Designing a minibinder for an EAL domain-containing protein

The target is an EAL domain-containing protein from Enterobacterales.

Target sequence: MLRLNFQVSCKFRCEPIYSIGGSLHAVEVLTSFEGGYAGGKMEPQKFISSLDTKSKRELLLAQLTEINAQSLFFKNNKLLCSLNIDQSMAIMILEDHDVQEIIEKNDFIRLEISERFPKIDKTEGNIILDALAEKYELWLDDYGTDFSNINTLKNTKFESVKIDKKFFWENGNSVMWASILDNISQHCASIIVEGVETGTQLRSLKYSGVSCVQGFLFPSVPLDDIEILMPKKGYYNL

Starting binder sequence: GTVVLSQELTFEAPEFTDELLQRIIREFLDKYVGLFRADPDDEDVEYTYDTTITRYPDGDVDVNINFRRYERQ

Predicted structure:
């Protein structure tokens, strides 16, 4: 018998999500593999999707444990924390007491669900996703791929919808943009636009009905150093 | 802190020759190297790996692969 074991070291980072008015609203917790954060949502999600159930549980608990270590920061500043959840993690959240205990102690946690979640856009729906939505606040991620549609928003209640950066870059100056946002807002009032990398892009969104923005214009920080996103009391230049 | 993620794959063969092991390792690395690539828009980051092979008297073999990410300068 051959046993092939592979290992990867990772750290967690926070990508800030600002209200369109300029206040910090939330962070997205992202996994960074050995060293600095290199970009947005990339190959780490593909690696995570390939993990067995035991390894995914270890990752989910590690993320939740490090988020919980920052619980007072989130609560004192009224900040939300989104965490990326696939279907096997959704099952763990519904069935695993150790996972549930941490999430339920930290009511600022939001479960971020990709539009690639199994059957998310199908008429019959997804029973796992439906059960999750009954107990927790969900955010829809990656809205605006070719198969992302209003049916997803009709099937499941989402607190927020995150518009994919490529969709924003391709459609943000289109005559259809206002209609796209209006259509989303009929099903979900909170719209977050990803991929804001320039002041021009930010200004283009200011009066569009978008609630929040995220992107490389707003640098990420290590989760252990999340306080960097908020100035210390009595100081305003850090 | 730093978190170590790990996964085990198992293979059966009558004998694990050096040639068969190198083929299995190469096929595994080819499959997973693309999963660790940086964002196409950020070419400053590369991945590397260390491999350790342990052979046991009963013909069992352990292969340990550690993936590392580093920034190119």
């Amino acid at each position: 018998m051959l046993r092939l074991n592979f290992q990867v070291s990772c750290k967690f980072r926070c990508e800030p999500i600002y209200s369109i008015g300029g206040s910090l609203h939330a962070v997205e917790v992202l996994t960074s593999f050995e060293g600095g954060y290199a970009g947005g949502k990339m190959e780490p999600q593909k690696f995570i999707s390939s993990l067995d159930t035991k390894s995914k549980r270890e990752l989910l608990l590690a993320q939740l444990t490090e988020i919980n270590a920052q619980s007072l920061f989130f609560k004192n500043n009224k900040l939300l924390c989104s965490l990326n959840i696939d279907q096997s993690m959704a099952i763990m959240i519904l069935e695993d007491h150790d996972v549930q205990e941490i999430i339920e102690k930290n009511d600022f946690i939001r479960l971020e669900i990709s539009e690639r979640f199994p059957k998310i856009d199908k008429t019959e729906g997804n029973i796992i996703l439906d059960a999750l939505a009954e107990k927790y606040e969900l955010w829809l991620d990656d809205y605006g791929t070719d198969f992302s549609n209003i049916n997803t928003l009709k099937n499941t209640k989402f607190e927020s919808v995150k518009i994919d950066k490529k969709f924003f870059w391709e459609n943000g100056n289109s005559v259809m943009w206002a209609s796209i946002l209006d259509n989303i807002s009929q099903h979900c009032a909170s719209i977050i636009v990803e991929g804001v990398e320039t002041g021009t892009q930010l200004r283009s969104l200011k009066y569009s009905g978008v609630s929040c923005v995220q992107g490389f214009l707003f640098p990420s920080v290590p989760l252990d150093d999340i306080e960097i996103l908020m100035p210390k009391k009595g100081y305003y230049n850090l | 802190g730093t978190v170590v993620l790990s996964q085990e794959l198992t293979f059966e063969a009558p004998e694990f020759t050096d040639e068969l092991l190198q083929r299995i390792i190469r096929e595994f690395l080819d499959k997973y190297v693309g999963l660790f690539r940086a964002d196409p828009d950020d070419e400053d980051v590369e991945y590397t790996y260390d491999t350790t092979i342990t052979r046991y008297p009963d013909g069992d073999v352990d292969v340990n692969i550690n993936f590392r990410r580093y920034e190119r300068q």

All structures and binding effects described here are computed predictions rather than laboratory measurements.

Problem: Does leucine in place of the binder's Val63 hurt predicted binding?

Solution: No, it is essentially unchanged. Leucine keeps the third strand's backbone hydrogen bonds to target Arg3 and Asn5 and still meets target Leu4, though no longer Leu2. The preserved strand pairing may explain the tolerance. The starting design remains the parent sequence, the one each trial builds on and is compared with.

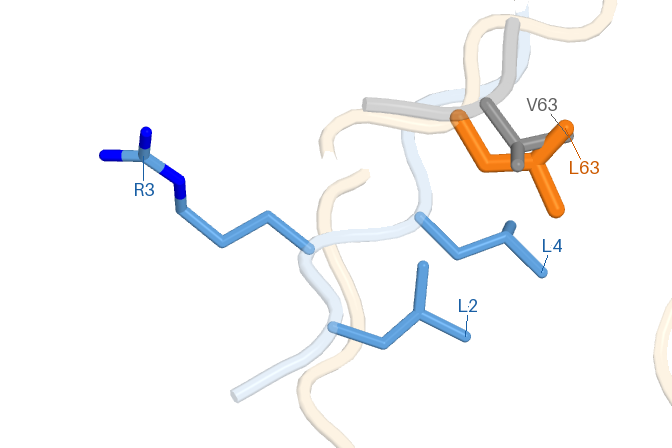
Leucine in place of binder Val63, with the old side chain gray, the new one orange, and target Leu2, Arg3 and Leu4 blue. Here and below, any dashes link polar atoms that lie close in one sampled model; the text follows the consensus of the predictions, so the two can differ.

Problem: If the binder had isoleucine in place of Val4 and asparagine in place of Gln7, would binding suffer?

Solution: Yes, predicted binding suffers, and both are dropped. In the parent sequence, Val4 touches target Gln7, while the binder's own Gln7 lies against target Phe6, Leu51 and Asp52 and hydrogen-bonds to the Asp52 backbone. Asparagine may be too short for that, but the variant has no reliable placement, and either substitution could be responsible.

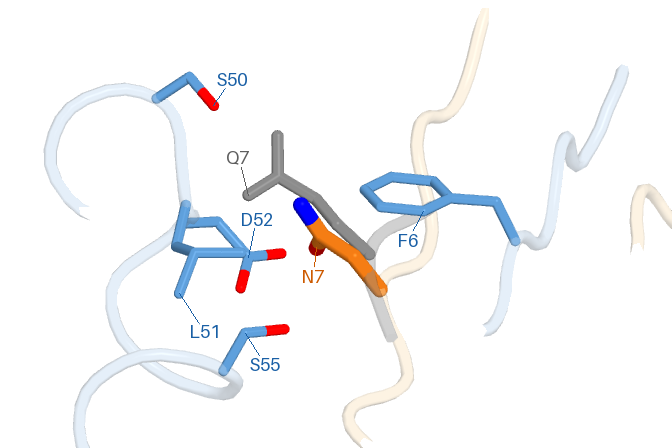
Asparagine in place of binder Gln7, with target Phe6, Leu51 and Asp52.

Problem: What is the expected outcome of asparagine in place of Arg37 and alanine in place of Asp39 in the binder?

Solution: Probably unchanged binding. Neither original loop residue engages the target consistently, and the new alanine only grazes target Gly40, so there seems little to lose or gain. The parent sequence stays.

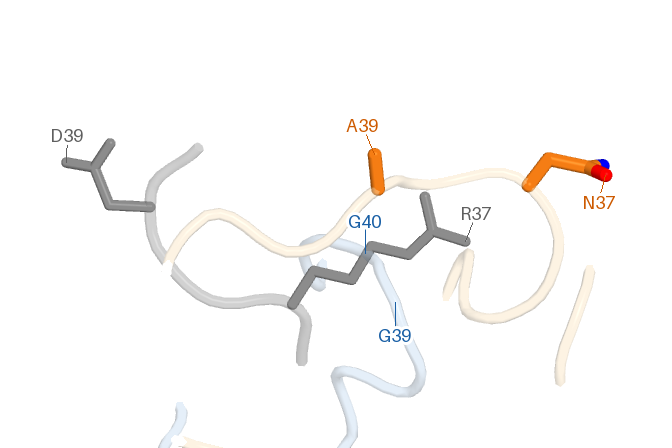
Asparagine in place of binder Arg37 and alanine in place of Asp39, with target Gly39 and Gly40 and the old binder overlaid on the new pose.

Problem: Could glutamine in place of Leu9 and serine in place of Asp39 weaken the binder's hold?

Solution: Unlikely; it is predicted to stay similar. Position 9 pairs with target Leu4 through its backbone, which glutamine does too, and the serine just brushes target Met42. Binder Thr10 gains contact with target Met1, while binder Gln7 loses its packing against target Phe6 and its hydrogen bond to Asp52. Neither substitution is kept.

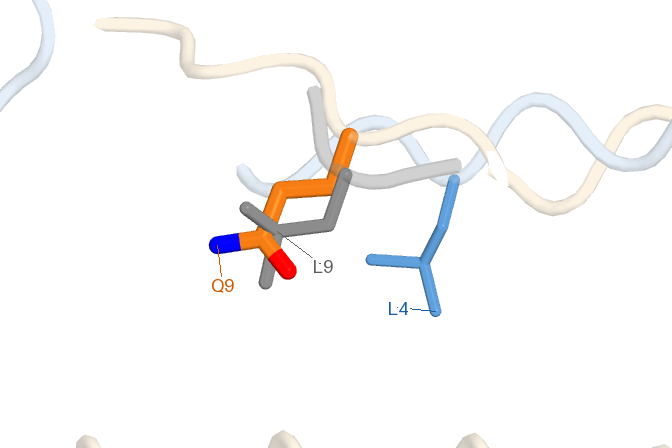
Glutamine in place of binder Leu9, with target Leu4.

Problem: Plainly, do tryptophan in place of Leu5 and tyrosine in place of Leu35 help or harm the binder?

Solution: They harm predicted binding severely and are discarded. Leu5, on the first strand, nestles against target Cys10, Phe47 and Leu59, and Leu35, on the helix, meets target Lys46. Bulky rings may not fit there, though no dependable model of the complex emerges to show which causes the trouble.

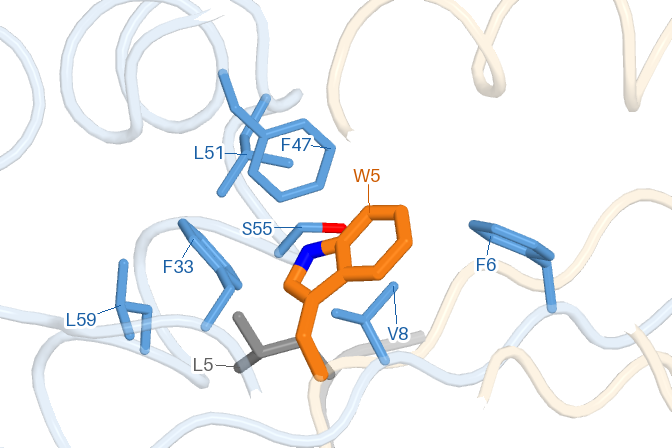
Tryptophan in place of binder Leu5, with target Phe33, Phe47 and Leu59.

Problem: Do threonine in place of Val4 and isoleucine in place of Asp60 hurt the binder?

Solution: Yes, they hurt predicted binding, so the parent sequence stands. Val4 ordinarily rests against target Gln7, and Asp60 hydrogen-bonds to the backbone of target Met1. An isoleucine side chain cannot form that bond, which is one possible cause, but the variant's position on the target is too uncertain to tell.

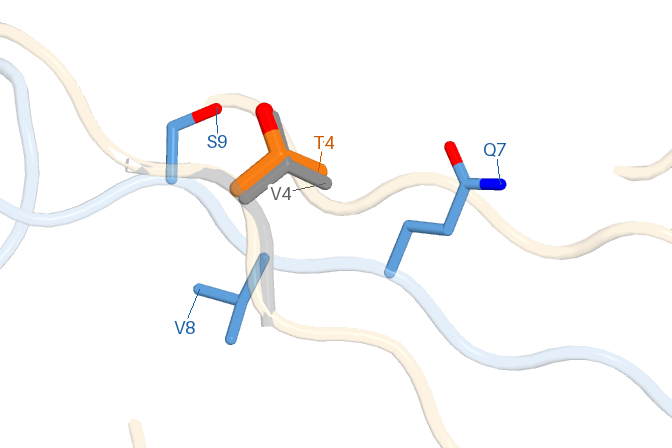
Threonine in place of binder Val4, with target Gln7, Val8 and Ser9.

Problem: If the binder had proline in place of Glu8, would binding suffer?

Solution: No, it is predicted to hold steady. Glutamate lies against target Arg3 and Asn5, whereas proline meets target Asp52. Proline often disrupts strands, but gains elsewhere, including a salt bridge from binder Asp60 to target Arg3, may compensate. It is not carried forward.

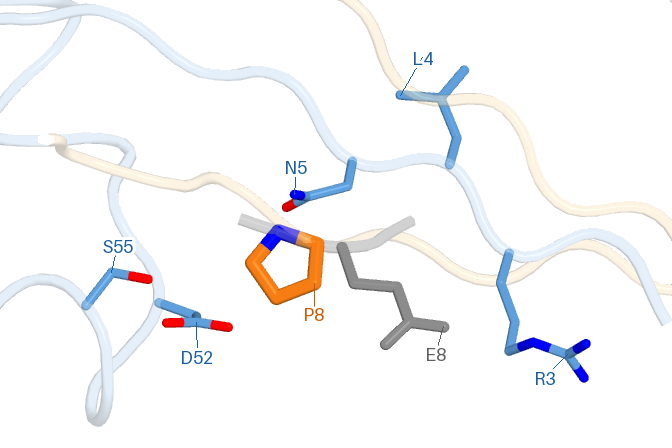
Proline in place of binder Glu8, with target Arg3, Asn5 and Asp52.

Problem: What is the expected outcome of glutamate in place of Thr2 and leucine in place of Asp42 in the binder?

Solution: Binding is probably unchanged. Glutamate turns a glancing contact with target Ser9 into packing and a hydrogen bond, while leucine gives up a faint touch on target Ala38. Binder Phe36 also loses target Val8. These shifts may cancel out, and the parent sequence stays.

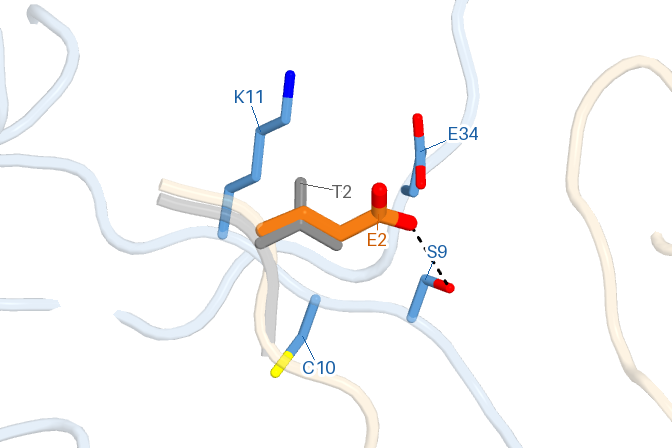
Glutamate in place of binder Thr2, with target Ser9, Cys10 and Lys11.

Problem: Could valine in place of Glu12 and tyrosine in place of Phe67 weaken the binder's interaction?

Solution: Unlikely; modelled binding stays similar. Tyr67 keeps the backbone pairing with target Gln7 and adds packing against target Phe6 and Val8, but binder Gln7 and Phe36, respectively, stop packing against those residues. Likewise, position 12 lets go of target Met1 as binder Thr10 picks it up. It looks like an even trade, and neither is kept.

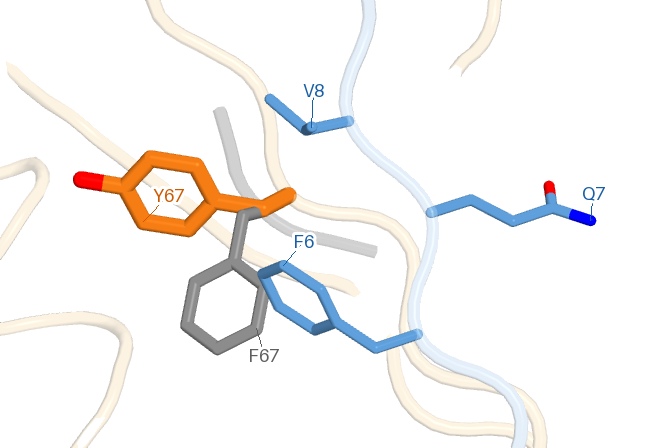
Tyrosine in place of binder Phe67, with target Phe6, Gln7 and Val8.

Problem: Put simply, do leucine in place of Phe36 and glycine in place of Ala38 help or harm the binder?

Solution: Neither, really, according to the prediction. Leucine retains the hydrophobic contact with target Phe47, which may be enough, although it misses target Val8. Glycine forfeits only a slight touch on the target's own Ala38. The parent sequence is unchanged.

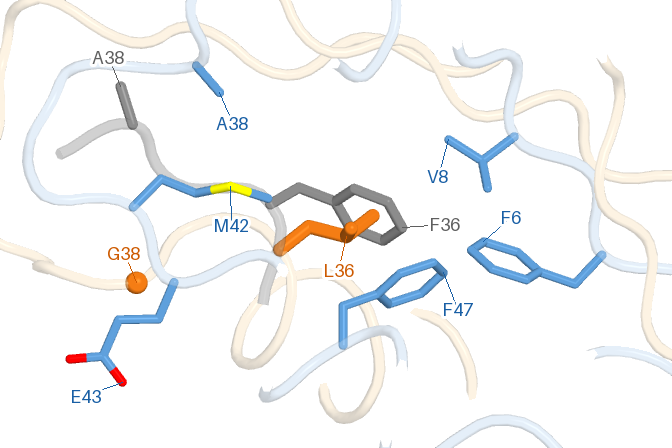
Leucine in place of binder Phe36 and glycine in place of binder Ala38, with target Val8, Ala38 and Phe47.

Problem: Do leucine in place of Asp60 and glycine in place of Ile65 hurt the binder?

Solution: Yes, predicted binding falls sharply, and both are rejected. Ile65 normally covers target Leu4 and Phe6 while its backbone pairs with target Asn5 and Gln7. Glycine removes that side chain and may loosen the strand, and leucine cannot mimic aspartate's hydrogen bond to target Met1. With no trustworthy placement for the variant, both explanations remain inferences.

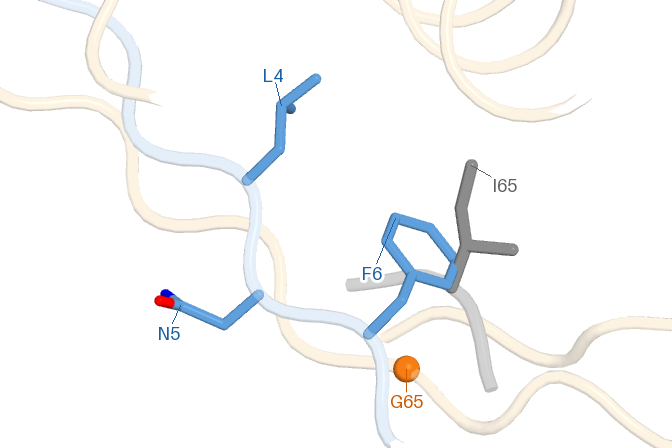
Glycine in place of binder Ile65, with target Leu4, Asn5 and Phe6.

Problem: If the binder had tyrosine in place of Glu12 and valine in place of Leu21, would binding suffer?

Solution: No, predicted binding actually improves, and both enter the parent sequence. Loop position 12 still meets target Met1, and helix position 21 still meets target Leu2. Binder Thr10 and Asp60 now also press against Met1. An aromatic ring may suit methionine better than a charged glutamate does, but the trial cannot separate the tyrosine's effect from the valine's.

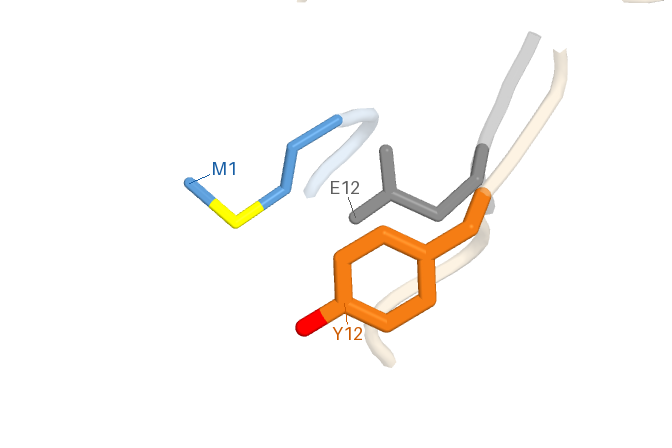
Tyrosine in place of binder Glu12, with target Met1.

Problem: What is the expected outcome of aspartate in place of Glu8 and valine in place of Arg69 in the binder?

Solution: Probably much improved binding, and both join the parent sequence. Asp8 hydrogen-bonds to target Asn5, which glutamate merely leaned on. Arg69 only skimmed the target from Gly35 to Ala38, whereas valine settles against the hydrophobic target Met42. Binder Phe36 and Ala38 gain backbone hydrogen bonds to target Glu43 and Lys41, respectively, and binder Leu5 reaches target Phe33. A compact valine may let this target loop draw closer, though the credit belongs to the pair.

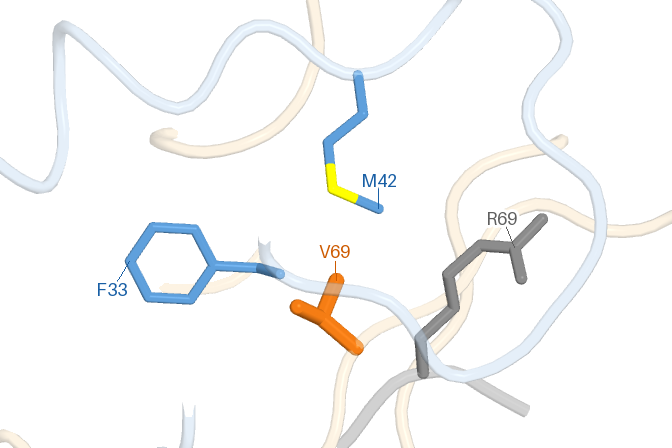
Valine in place of binder Arg69, with target Phe33 and Met42 and the old binder overlaid on the new pose.

Problem: Could tryptophan in place of the binder's Glu71 weaken the interaction?

Solution: Yes, it is predicted to, so glutamate stays. Glu71, on the third strand, hydrogen-bonds to the backbone of target Gly39, Lys41 and Met42. Tryptophan lies against target Gly36, Tyr37 and Met42 without those bonds, and the salt bridge from binder Asp42 to target Lys41 disappears. This loop seems to prefer a polar anchor to a large ring.

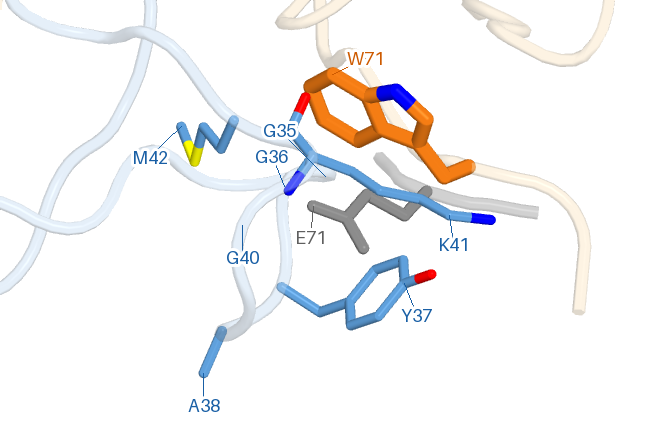
Tryptophan in place of binder Glu71, with target Gly36, Tyr37, Lys41 and Met42.

Problem: In plain terms, do phenylalanine in place of Leu5 and tyrosine in place of Leu9 help or harm the binder?

Solution: They greatly harm predicted binding and are dropped. Backbone pairing survives, and Tyr9 adds packing against target Leu4. Position 5, however, trades its packing against target Cys10, Phe33 and Leu59 for Val8, Phe47 and Leu51, and neighbouring Ser6 loses its hydrogen bond to target Ser55. Like the earlier tryptophan there, this suggests that rings fit poorly, though neither is tested alone.

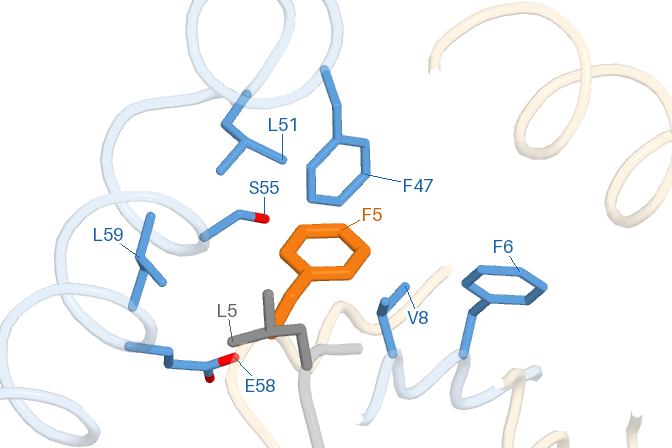
Phenylalanine in place of binder Leu5, with target Val8, Phe47, Leu51 and Leu59.

Problem: Does threonine in place of the binder's Phe28 hurt predicted binding?

Solution: No, it helps, and threonine is kept. This helix position gives up target Phe6 but retains target Leu4, while binder Leu9 now packs against that leucine and binder Ile24 regains target Leu2. The smaller side chain may let its neighbours sit closer to the target.

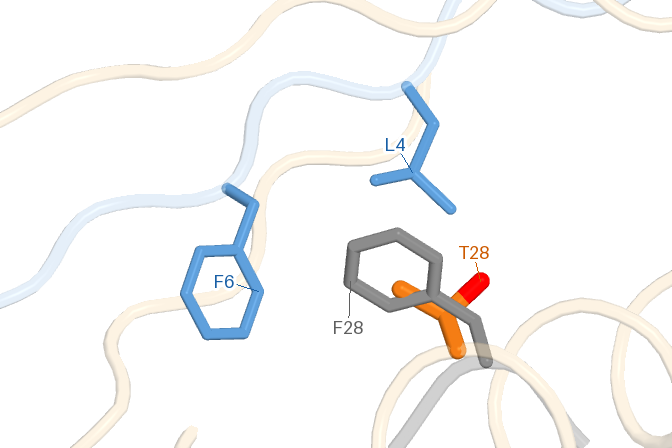
Threonine in place of binder Phe28, with target Leu4 and Phe6.

The best design overall carries Asp8, Tyr12, Val21, Thr28 and Val69. It is predicted to bind far better than the start, with a confidently modelled interface.

Final binder sequence: GTVVLSQDLTFYAPEFTDELVQRIIRETLDKYVGLFRADPDDEDVEYTYDTTITRYPDGDVDVNINFRVYERQ

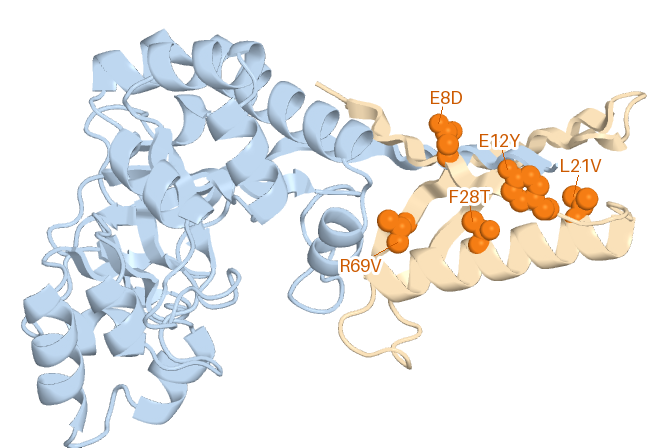
The final complex, with the target pale blue, the binder pale orange and the side chains that differ from the start as orange spheres.

The predictions favor a binder whose first and third strands flank the target's N-terminal strand, pairing through the backbone at binder positions 3, 5, 7, 9 and 11 on one side and 61, 63, 65 and 67 on the other. Hydrophobic side chains back this up: binder Leu5 against target Cys10, Phe33 and Leu59, and binder Phe11, Val63 and Ile65 around target Leu2, Leu4 and Phe6. On the nearby helix, the small Thr28 is preferred to phenylalanine.

They also favor binder Tyr12 and Val21 together beside target Met1 and Leu2, and a short acidic Asp8 at target Asn5 together with a compact, nonpolar Val69 at target Met42. Binder Glu71 is worth keeping for its hydrogen bonds to the target loop, while binder positions 37 and 39 look tolerant in the starting design.

The predictions disfavor tryptophan at binder position 71. With less certainty, because the substitutions come in pairs, they also argue against aromatic rings at 5, glycine at 65, a shorter side chain at 7, and replacing Val4 or Asp60.